# Refining a minibinder against a DUF4259 domain-containing protein

The target is a DUF4259 domain-containing protein from Intrasporangiaceae.

Target sequence: MARVRTGPFENDDALDFLDQLEEAEPAERPVRVLRALRRVVGTEEYIDAPVMAEAVAAAAVVAASEDPEAVVGERYLPPWLDSDPLDVDEELEELASQALHRALRPDQNEWWELWEEAAATDDVTEVVSRYLEVFGD

Starting binder sequence: SSEEVEEEIEELFREVRRIMFMADILLDELAATGDEEIAERIRRALQIILRLLRRIAELSGSEETFRRFRKERRRFVRLVREFAALQ

This is the structural model for those sequences.
Amino acid sequence: MARVRTGPFENDDALDFLDQLEEAEPAERPVRVLRALRRVVGTEEYIDAPVMAEAVAAAAVVAASEDPEAVVGERYLPPWLDSDPLDVDEELEELASQALHRALRPDQNEWWELWEEAAATDDVTEVVSRYLEVFGD
Amino acid sequence: SSEEVEEEIEELFREVRRIMFMADILLDELAATGDEEIAERIRRALQIILRLLRRIAELSGSEETFRRFRKERRRFVRLVREFAALQ
Repeated sequence: MARVRTGPFENDDALDFLDQLEEAEPAERPVRVLRALRRVVGTEEYIDAPVMAEAVAAAAVVAASEDPEAVVGERYLPPWLDSDPLDVDEELEELASQALHRALRPDQNEWWELWEEAAATDDVTEVVSRYLEVFGD
Repeated sequence: SSEEVEEEIEELFREVRRIMFMADILLDELAATGDEEIAERIRRALQIILRLLRRIAELSGSEETFRRFRKERRRFVRLVREFAALQ
């Protein structure tokens, strides 16, 4: 069975973002995560794939901070997430949920277009839906 | 040399990202199947990415564009190394 890299951290944009979070002061991490999420929430403009990939990774970090079971088995899970989870407030949780819903909308969404070209939208939707369950939909 | 050149550079970066995305997916398929047709598709994708990166380098007139180019080149090298590991 073919293994497709659909996990939120299984791409270069996500890994670069996670490296930046690891290098940042712990207090700065929620601000960086919130910024990544805001770049895709509420915009009517076309969203480039790297911007969405970063937002999806950011949302997965939020989900993992609330429920570590959400990332069990994920490849490239950052080790600092176990010891230094984010302090997730209601705003951060809501933005993470909104970003993941936006990721699954096909309009003006290069990230989604790439998954369509790869014929893997069902697979990536299943992954994203698992994280949305953490936020209660 | 103007907005037209900057627009061409952005289109080139977008195309590089698109082809690299598909090449990464094909690497997963190659690892699972060993299918030589998939390996050939990856080879062709790598040739196109290299050509696009050379074009970006030719058009680059700023430090910002060159930093973006180096990032994509580093990612291209990673892609080549992963492909070579499967050959």

Every structure and effect described here comes from computational prediction, and none is measured.

## Step 1: F21I/D28Q

Predicted affinity for F21I/D28Q shows a large decline from the starting design. Both positions are on the binder's first helix. Phe21 originally rests against the target's Leu114 and Trp115. Asp28 lies along target Arg3, Val4 and Arg5, with a salt bridge to Arg5 and a hydrogen bond to its backbone.

The replacements remove an aromatic ring and a negative charge. The variant cannot be placed reliably on the target, and either loss could be responsible. The starting design remains the parent sequence, the one on which the next replacements are made.

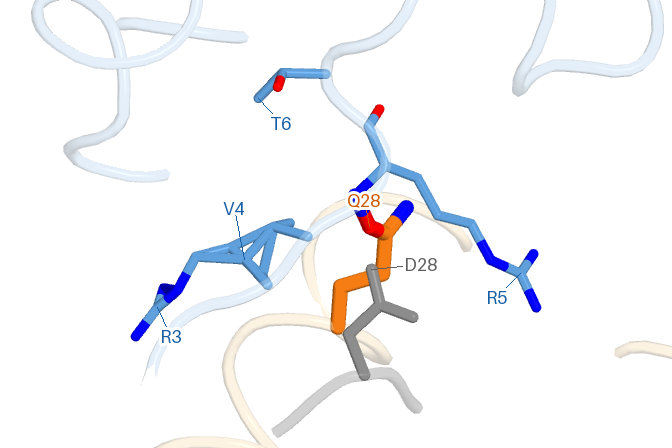
Close-up of D28Q beside target Arg3, Val4, Arg5 and Thr6, with the old side chain in gray, the new one in orange and target residues in blue. Only one of the repeated predictions is pictured each time, with dashes for its possible hydrogen bonds; the discussion ignores those that don't recur across predictions.

## Step 2: F21L/I25F

The predicted change in binding for F21L/I25F is a large decrease. Binder Ile25, a helical turn beyond Phe21, only grazes target Val4, Trp115 and Ala118. This pair effectively moves the aromatic ring one turn along the helix, and no dependable binding mode results. Leucine may cover Leu114 and Trp115 poorly, or Phe25 may crowd its surroundings, but the effects cannot be separated. Neither replacement is kept.

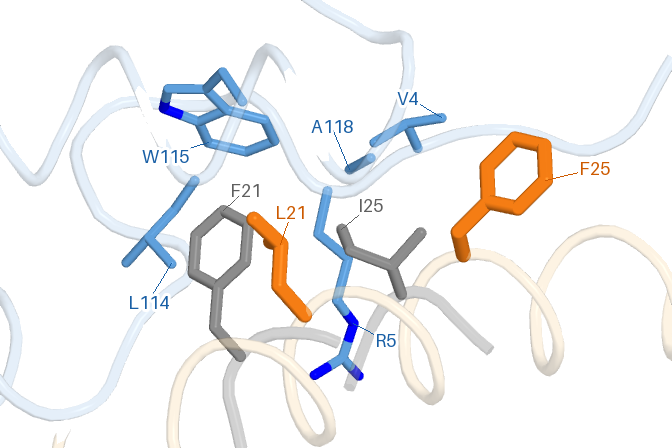
F21L/I25F with target Val4, Arg5, Leu114, Trp115 and Ala118.

## Step 3: R17K/M22K

Bottom line on R17K/M22K: predicted binding is essentially unaffected. On helix 1, Lys17 keeps arginine's contact with target Pro50 but trades the Glu110 salt bridge for bridges to Asp13 and Asp16. Lys22 lies against target Leu114, whereas Met22 meets Glu117 and Ala118.

The binder also shifts. Its Arg18 moves from target Leu114 and Glu117 to Pro50 and Glu110, while Phe21 leaves Trp115 and picks up Asn11. This acidic surface seems to offer basic side chains alternative partners of similar value. The parent sequence stays.

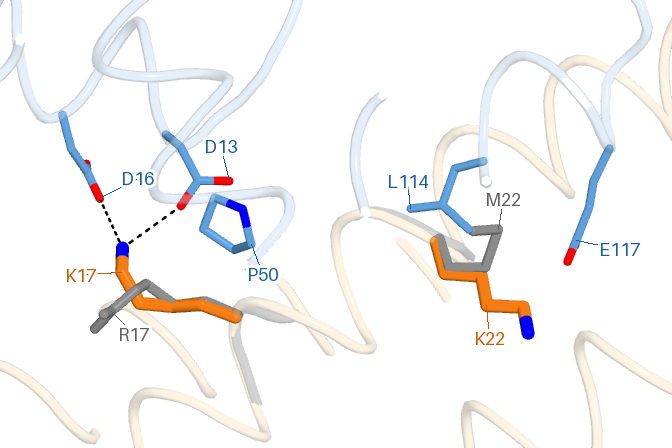
R17K/M22K with target Asp13, Asp16, Pro50, Leu114 and Glu117, the old binder superimposed on the new pose.

## Step 4: E10K

For E10K, computed binding to the target is steady. Neither glutamate nor lysine at this helix 1 position makes a lasting target contact, which probably explains why reversing the charge matters so little. Elsewhere, binder Asp28 loses its contact with target Val4 at no evident cost. The replacement is not carried forward.

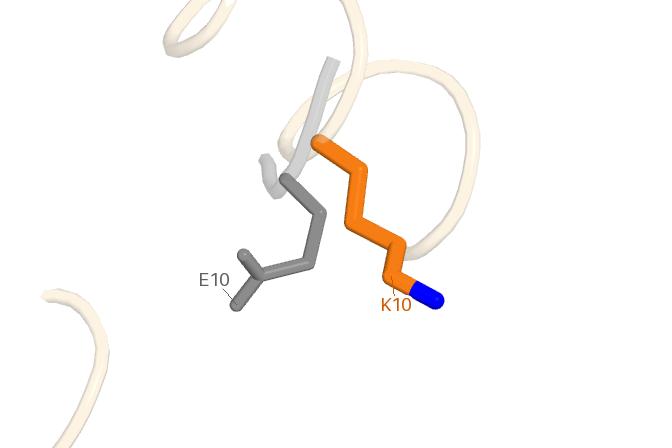
E10K, with no target residue near enough to draw.

## Step 5: F21Y

The F21Y variant, modelled with the target, is seemingly a much weaker binder. Tyrosine keeps the ring that sits against target Leu114 and Trp115 and adds only a hydroxyl, yet the complex no longer has a trustworthy arrangement. A plausible reading is that this hydrophobic site lacks either room or a hydrogen-bonding partner for the hydroxyl. Phe21 stays.

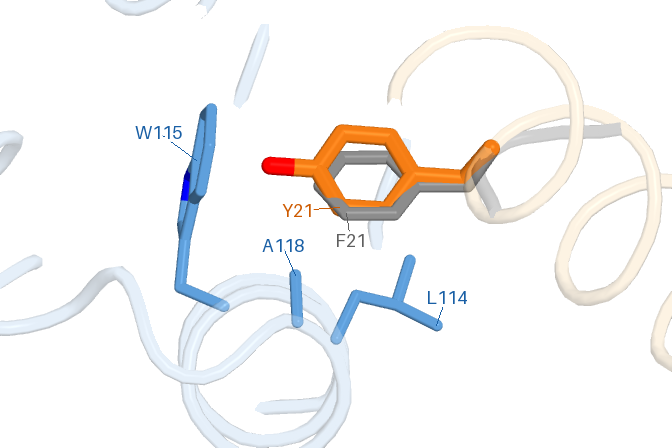
F21Y superimposed on the earlier design's pose, with target Leu114, Trp115 and Ala118.

## Step 6: F69Y

Predicted affinity for F69Y shows no real departure from the parent sequence. Position 69 is on binder helix 3, and neither ring consistently touches the target. The chemistry is the same as in step 5, so the cost of an added hydroxyl appears to depend on where it lands. Phe69 is retained.

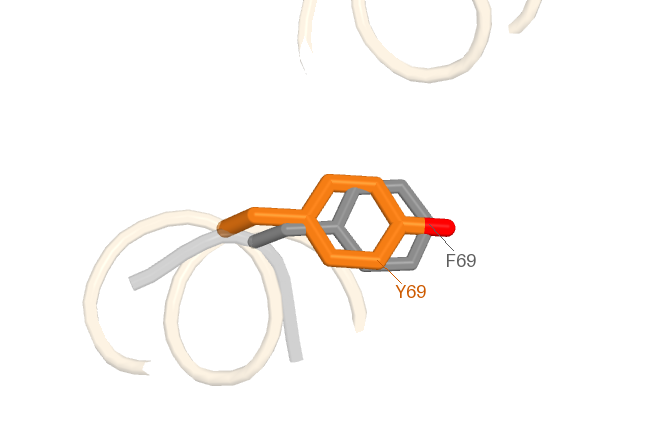
F69Y, with no target residue within drawing distance.

## Step 7: A32S

The expected change in binding for A32S is negligible. Ala32, on binder helix 1, touches target Ala2 in the N-terminal loop, while the more polar serine holds no persistent contact. That small nonpolar contact probably contributes little. The parent sequence is unchanged.

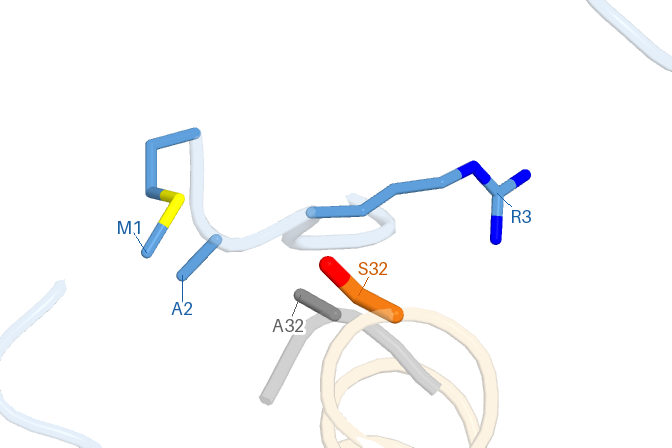
A32S beside target Met1, Ala2 and Arg3.

## Step 8: E82Q

Bottom line on E82Q: binding is predicted to stay about the same. Glu82, on binder helix 3, forms a salt bridge with target Arg5, and neutral glutamine gives it up. Binder Asp24 also loses its packing and salt bridge with Arg5, along with its unfavorable proximity to target Asp12. Meanwhile, binder Glu10 comes near the like-charged target Asp48.

Binder Asp28 still pairs with Arg5, which may be why the other bridges can be spared. The replacement is not adopted.

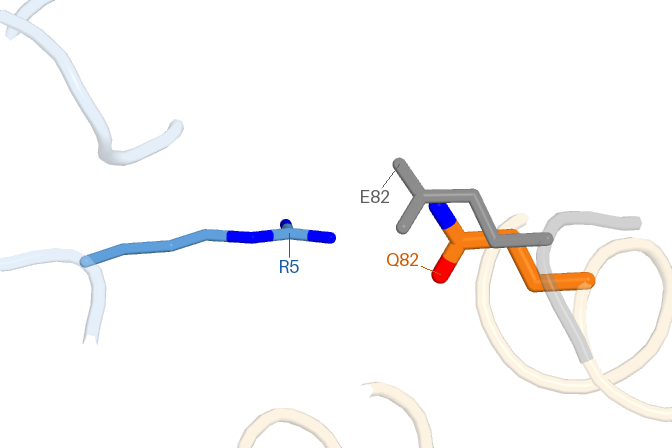
E82Q beside target Arg5.

## Step 9: F21Y/L27Y

For F21Y/L27Y, predicted binding to the target is far lower. Leu27, on binder helix 1, only brushes target Arg5 in the parent sequence, and the variant's placement is too uncertain to assign contacts to either tyrosine. F21Y alone causes a large drop, so disturbed packing against Leu114 and Trp115 would be explanation enough. L27Y offers no rescue, and its own effect is unknown. Both are dropped.

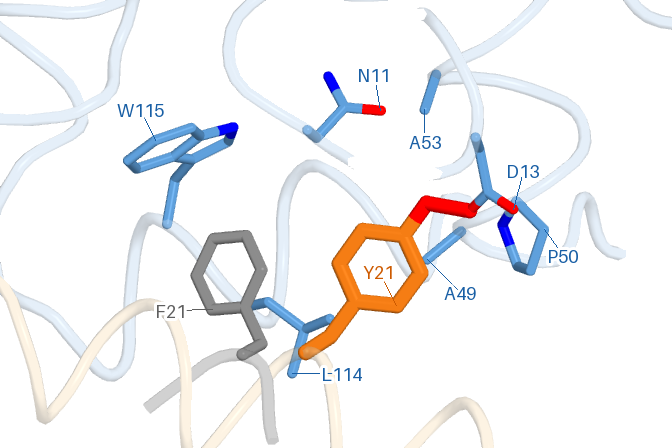
F21Y with target Asn11, Asp13, Ala49, Pro50, Ala53, Leu114 and Trp115.

## Step 10: F21V

Modelled in complex, the F21V variant looks like a far weaker binder. Valine is hydrophobic, but it is short, branches close to the backbone and is less suited to a helix. It probably cannot cover target Leu114 and Trp115 as phenylalanine does, although there is no reliable bound structure to confirm this. The parent sequence keeps Phe21.

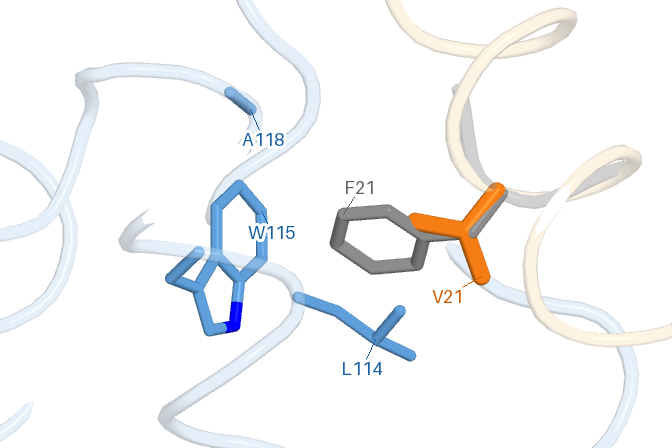
F21V overlaid on the earlier design's pose, with target Leu114, Trp115 and Ala118.

## Step 11: F21S/R75K

Computed affinity for F21S/R75K falls steeply from the parent sequence. Arg75, on binder helix 3, lies against target Asp12 and Asp13 and forms salt bridges with Asp13 and Asp16. Lysine keeps the charge but lacks arginine's broad guanidinium group, while serine removes the entire ring at position 21.

No convincing complex emerges. Earlier results make F21S the likelier culprit, but R75K is not tested separately. Neither is kept.

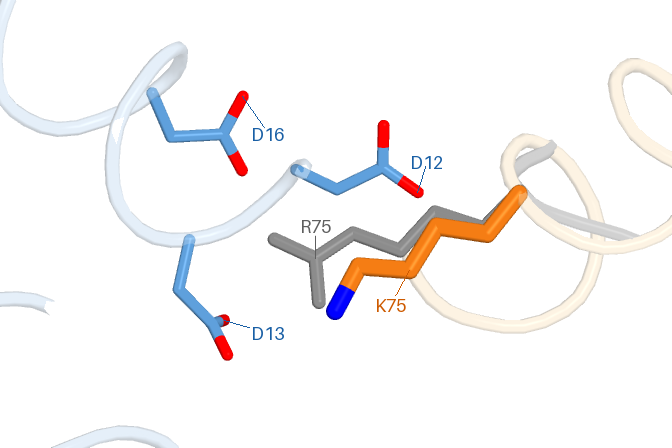
R75K overlaid on the earlier design's pose, with target Asp12, Asp13 and Asp16.

## Step 12: A32L

The predicted change in binding for A32L is close to none. Despite its larger size, leucine only skims target Ala2, which alanine sits against. Taken with A32S, this suggests that binder position 32 is a tolerant edge site where extra hydrophobic bulk finds little to bury against. Ala32 stays.

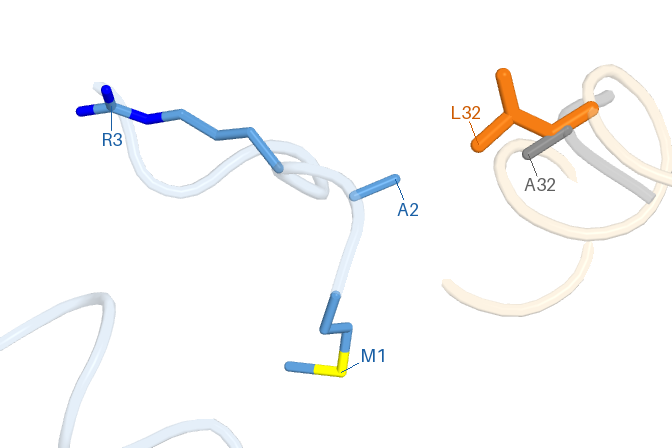
A32L beside target Met1, Ala2 and Arg3.

## Step 13: F21T

Bottom line on F21T: much poorer predicted binding. Threonine is shaped like valine and carries a hydroxyl, so it probably supplies too little nonpolar surface for target Leu114 and Trp115. Again the binder has no well-defined placement. With tyrosine, valine and threonine each failing alone, the site appears to need both the shape and the nonpolar character of phenylalanine, which is retained.

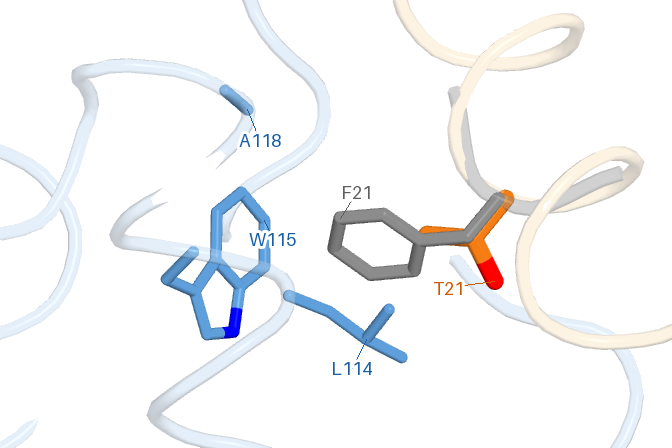
F21T superimposed on the earlier design's pose, with target Leu114, Trp115 and Ala118.

## Step 14: R18I/R78F

For R18I/R78F, expected binding to the target is sharply lower. Arg18, on binder helix 1, rests against target Leu114 and Glu117 and forms a salt bridge with the latter. Arg78, on helix 3, pairs with target Asp12, though it also sits near the positive Arg5.

Both replacements put hydrophobic side chains where the target presents carboxylates. That mismatch may explain why no credible binding mode remains, but the blame cannot be divided between them. The parent sequence stands.

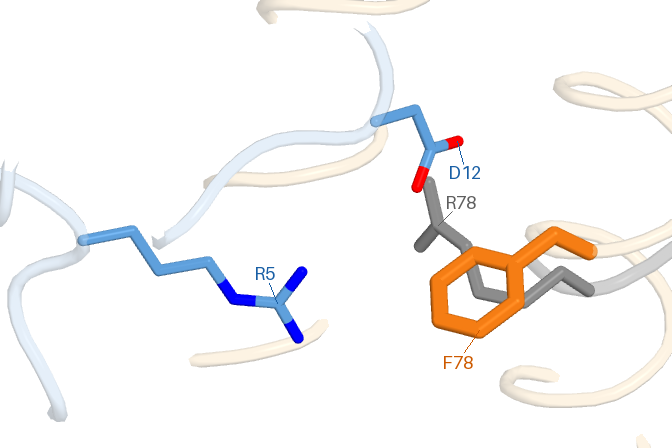
R78F with target Arg5 and Asp12.

## Step 15: M20H

The M20H variant, modelled with the target, is seemingly a stronger binder. Met20, on helix 1, has no lasting target contact, whereas His20 makes a hydrogen bond to target Asp12. Histidine's ring has an NH group to donate to a carboxylate, which methionine's side chain lacks. Binder Asp24 also gains a backbone hydrogen bond with target Arg5.

The gain plausibly comes from recruiting an idle position into this polar network. M20H becomes part of the parent sequence.

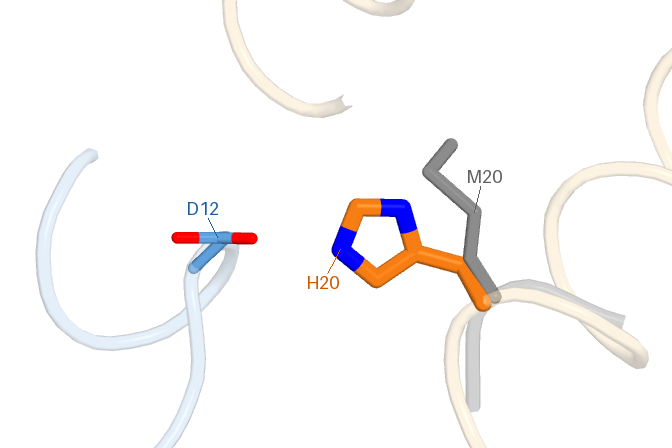
M20H beside target Asp12.

## Step 16: M22H

Predicted affinity for M22H shows an improvement over the parent sequence, which now carries His20. In that background, Met22 on helix 1 touches target Ala118. His22 keeps this contact, lies against Glu117 and hydrogen bonds to it. Nearby, binder Ile25 settles onto target Trp115, while Arg18 stops packing against Glu117.

Histidine seems suited to a spot where a small nonpolar residue adjoins an acid, since its ring can serve both. M22H is carried forward.

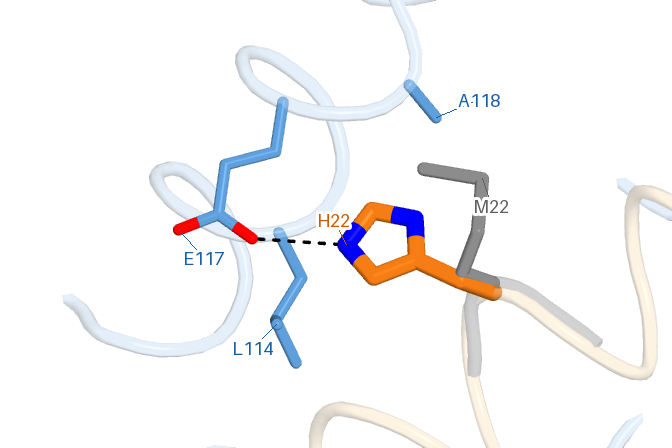
M22H with target Leu114, Glu117 and Ala118.

## Step 17: D24V

The computed change in binding for D24V is a decrease from the M20H/M22H parent sequence. Asp24, on binder helix 1, sits near the like-charged target Asp12, but it also engages Arg5 through packing, a salt bridge and a backbone hydrogen bond. Valine keeps only the packing, and binder His20 loses its hydrogen bond to Asp12.

The repulsion from Asp12 disappears, as does that between binder Arg78 and target Arg5, but the lost polar interactions apparently matter more. Asp24 stays.

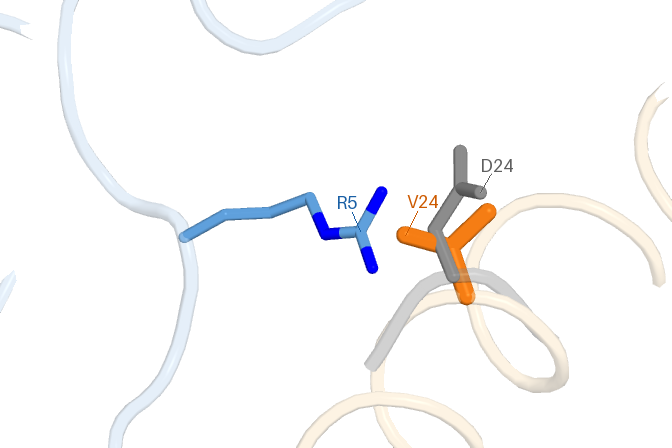
D24V beside target Arg5.

## Step 18: E11D/R17Y

Bottom line on E11D/R17Y: improved predicted binding. Both sit on helix 1, where neither acid at position 11 holds a target contact. Arg17 touches target Pro50 and pairs with Glu110. Tyr17 instead spreads across Asp13, Ala49, Pro50 and Leu114 and hydrogen bonds to Asp13. Binder Arg18 picks up salt bridges to Glu110 and Glu113, so Glu110 gains a substitute partner.

A ring with a polar tip suits a nonpolar patch bordered by an acid. The contacts therefore point toward R17Y, though no variant separates it from E11D. Both are kept.

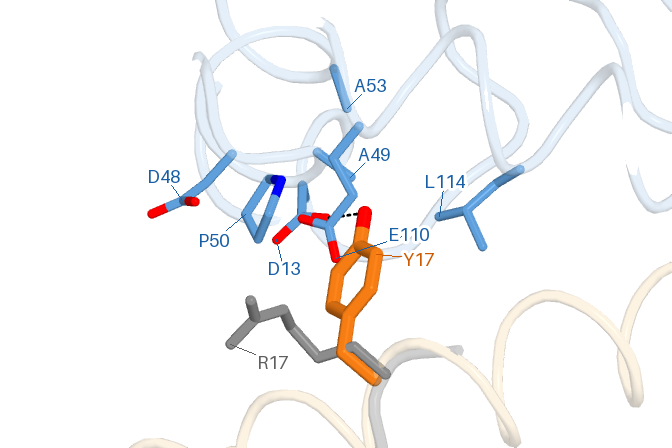
R17Y with target Asp13, Asp48, Ala49, Pro50, Ala53, Glu110 and Leu114.

## The final design and what the target wants

The best design is E11D/R17Y/M20H/M22H. It is predicted to bind far better than the starting design, and its interface is modelled with confidence.

Final binder sequence: SSEEVEEEIEDLFREVYRIHFHADILLDELAATGDEEIAERIRRALQIILRLLRRIAELSGSEETFRRFRKERRRFVRLVREFAALQ

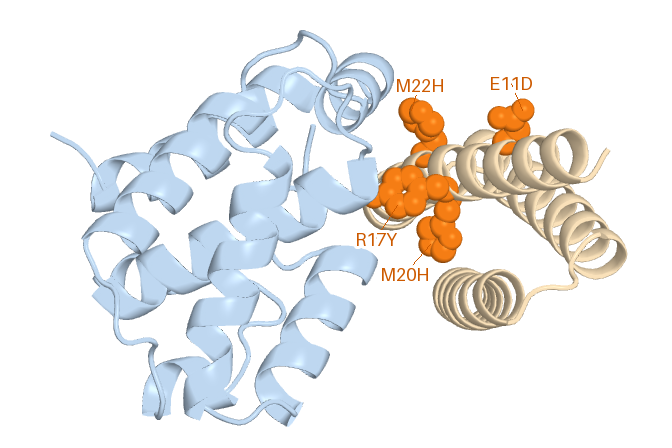
The whole final complex, with the target in pale blue, the binder in pale orange and side chains that differ from the start as orange spheres.

The predictions favor a hydrophobic center on binder helix 1, built around Phe21 against target Leu114 and Trp115 and supported by Ile25 against Trp115 and Ala118. Beside it, they favor rings that can donate hydrogen bonds to target acids: His20 to Asp12, His22 to Glu117 and, probably, Tyr17 to Asp13.

Around that center, the preferred design matches charges. Binder Arg14 pairs with target Asp48 and Glu110, and Arg18 with Glu110, Glu113 and Glu117. From helix 3, Arg75 and Arg78 cover the target's Asp12, Asp13 and Asp16. Target Arg5 takes acidic partners, supplied by binder Asp24, Asp28 and Glu82, although Glu82 looks dispensable in the starting design.

Above all, the predictions argue against replacing Phe21, since every variant tried without it fares far worse, even with tyrosine there. They also disfavor valine at position 24 and the paired hydrophobic replacements at 18 and 78. The replacements tried at positions 10, 32 and 69, which have little or no target contact, leave predicted binding about where it is.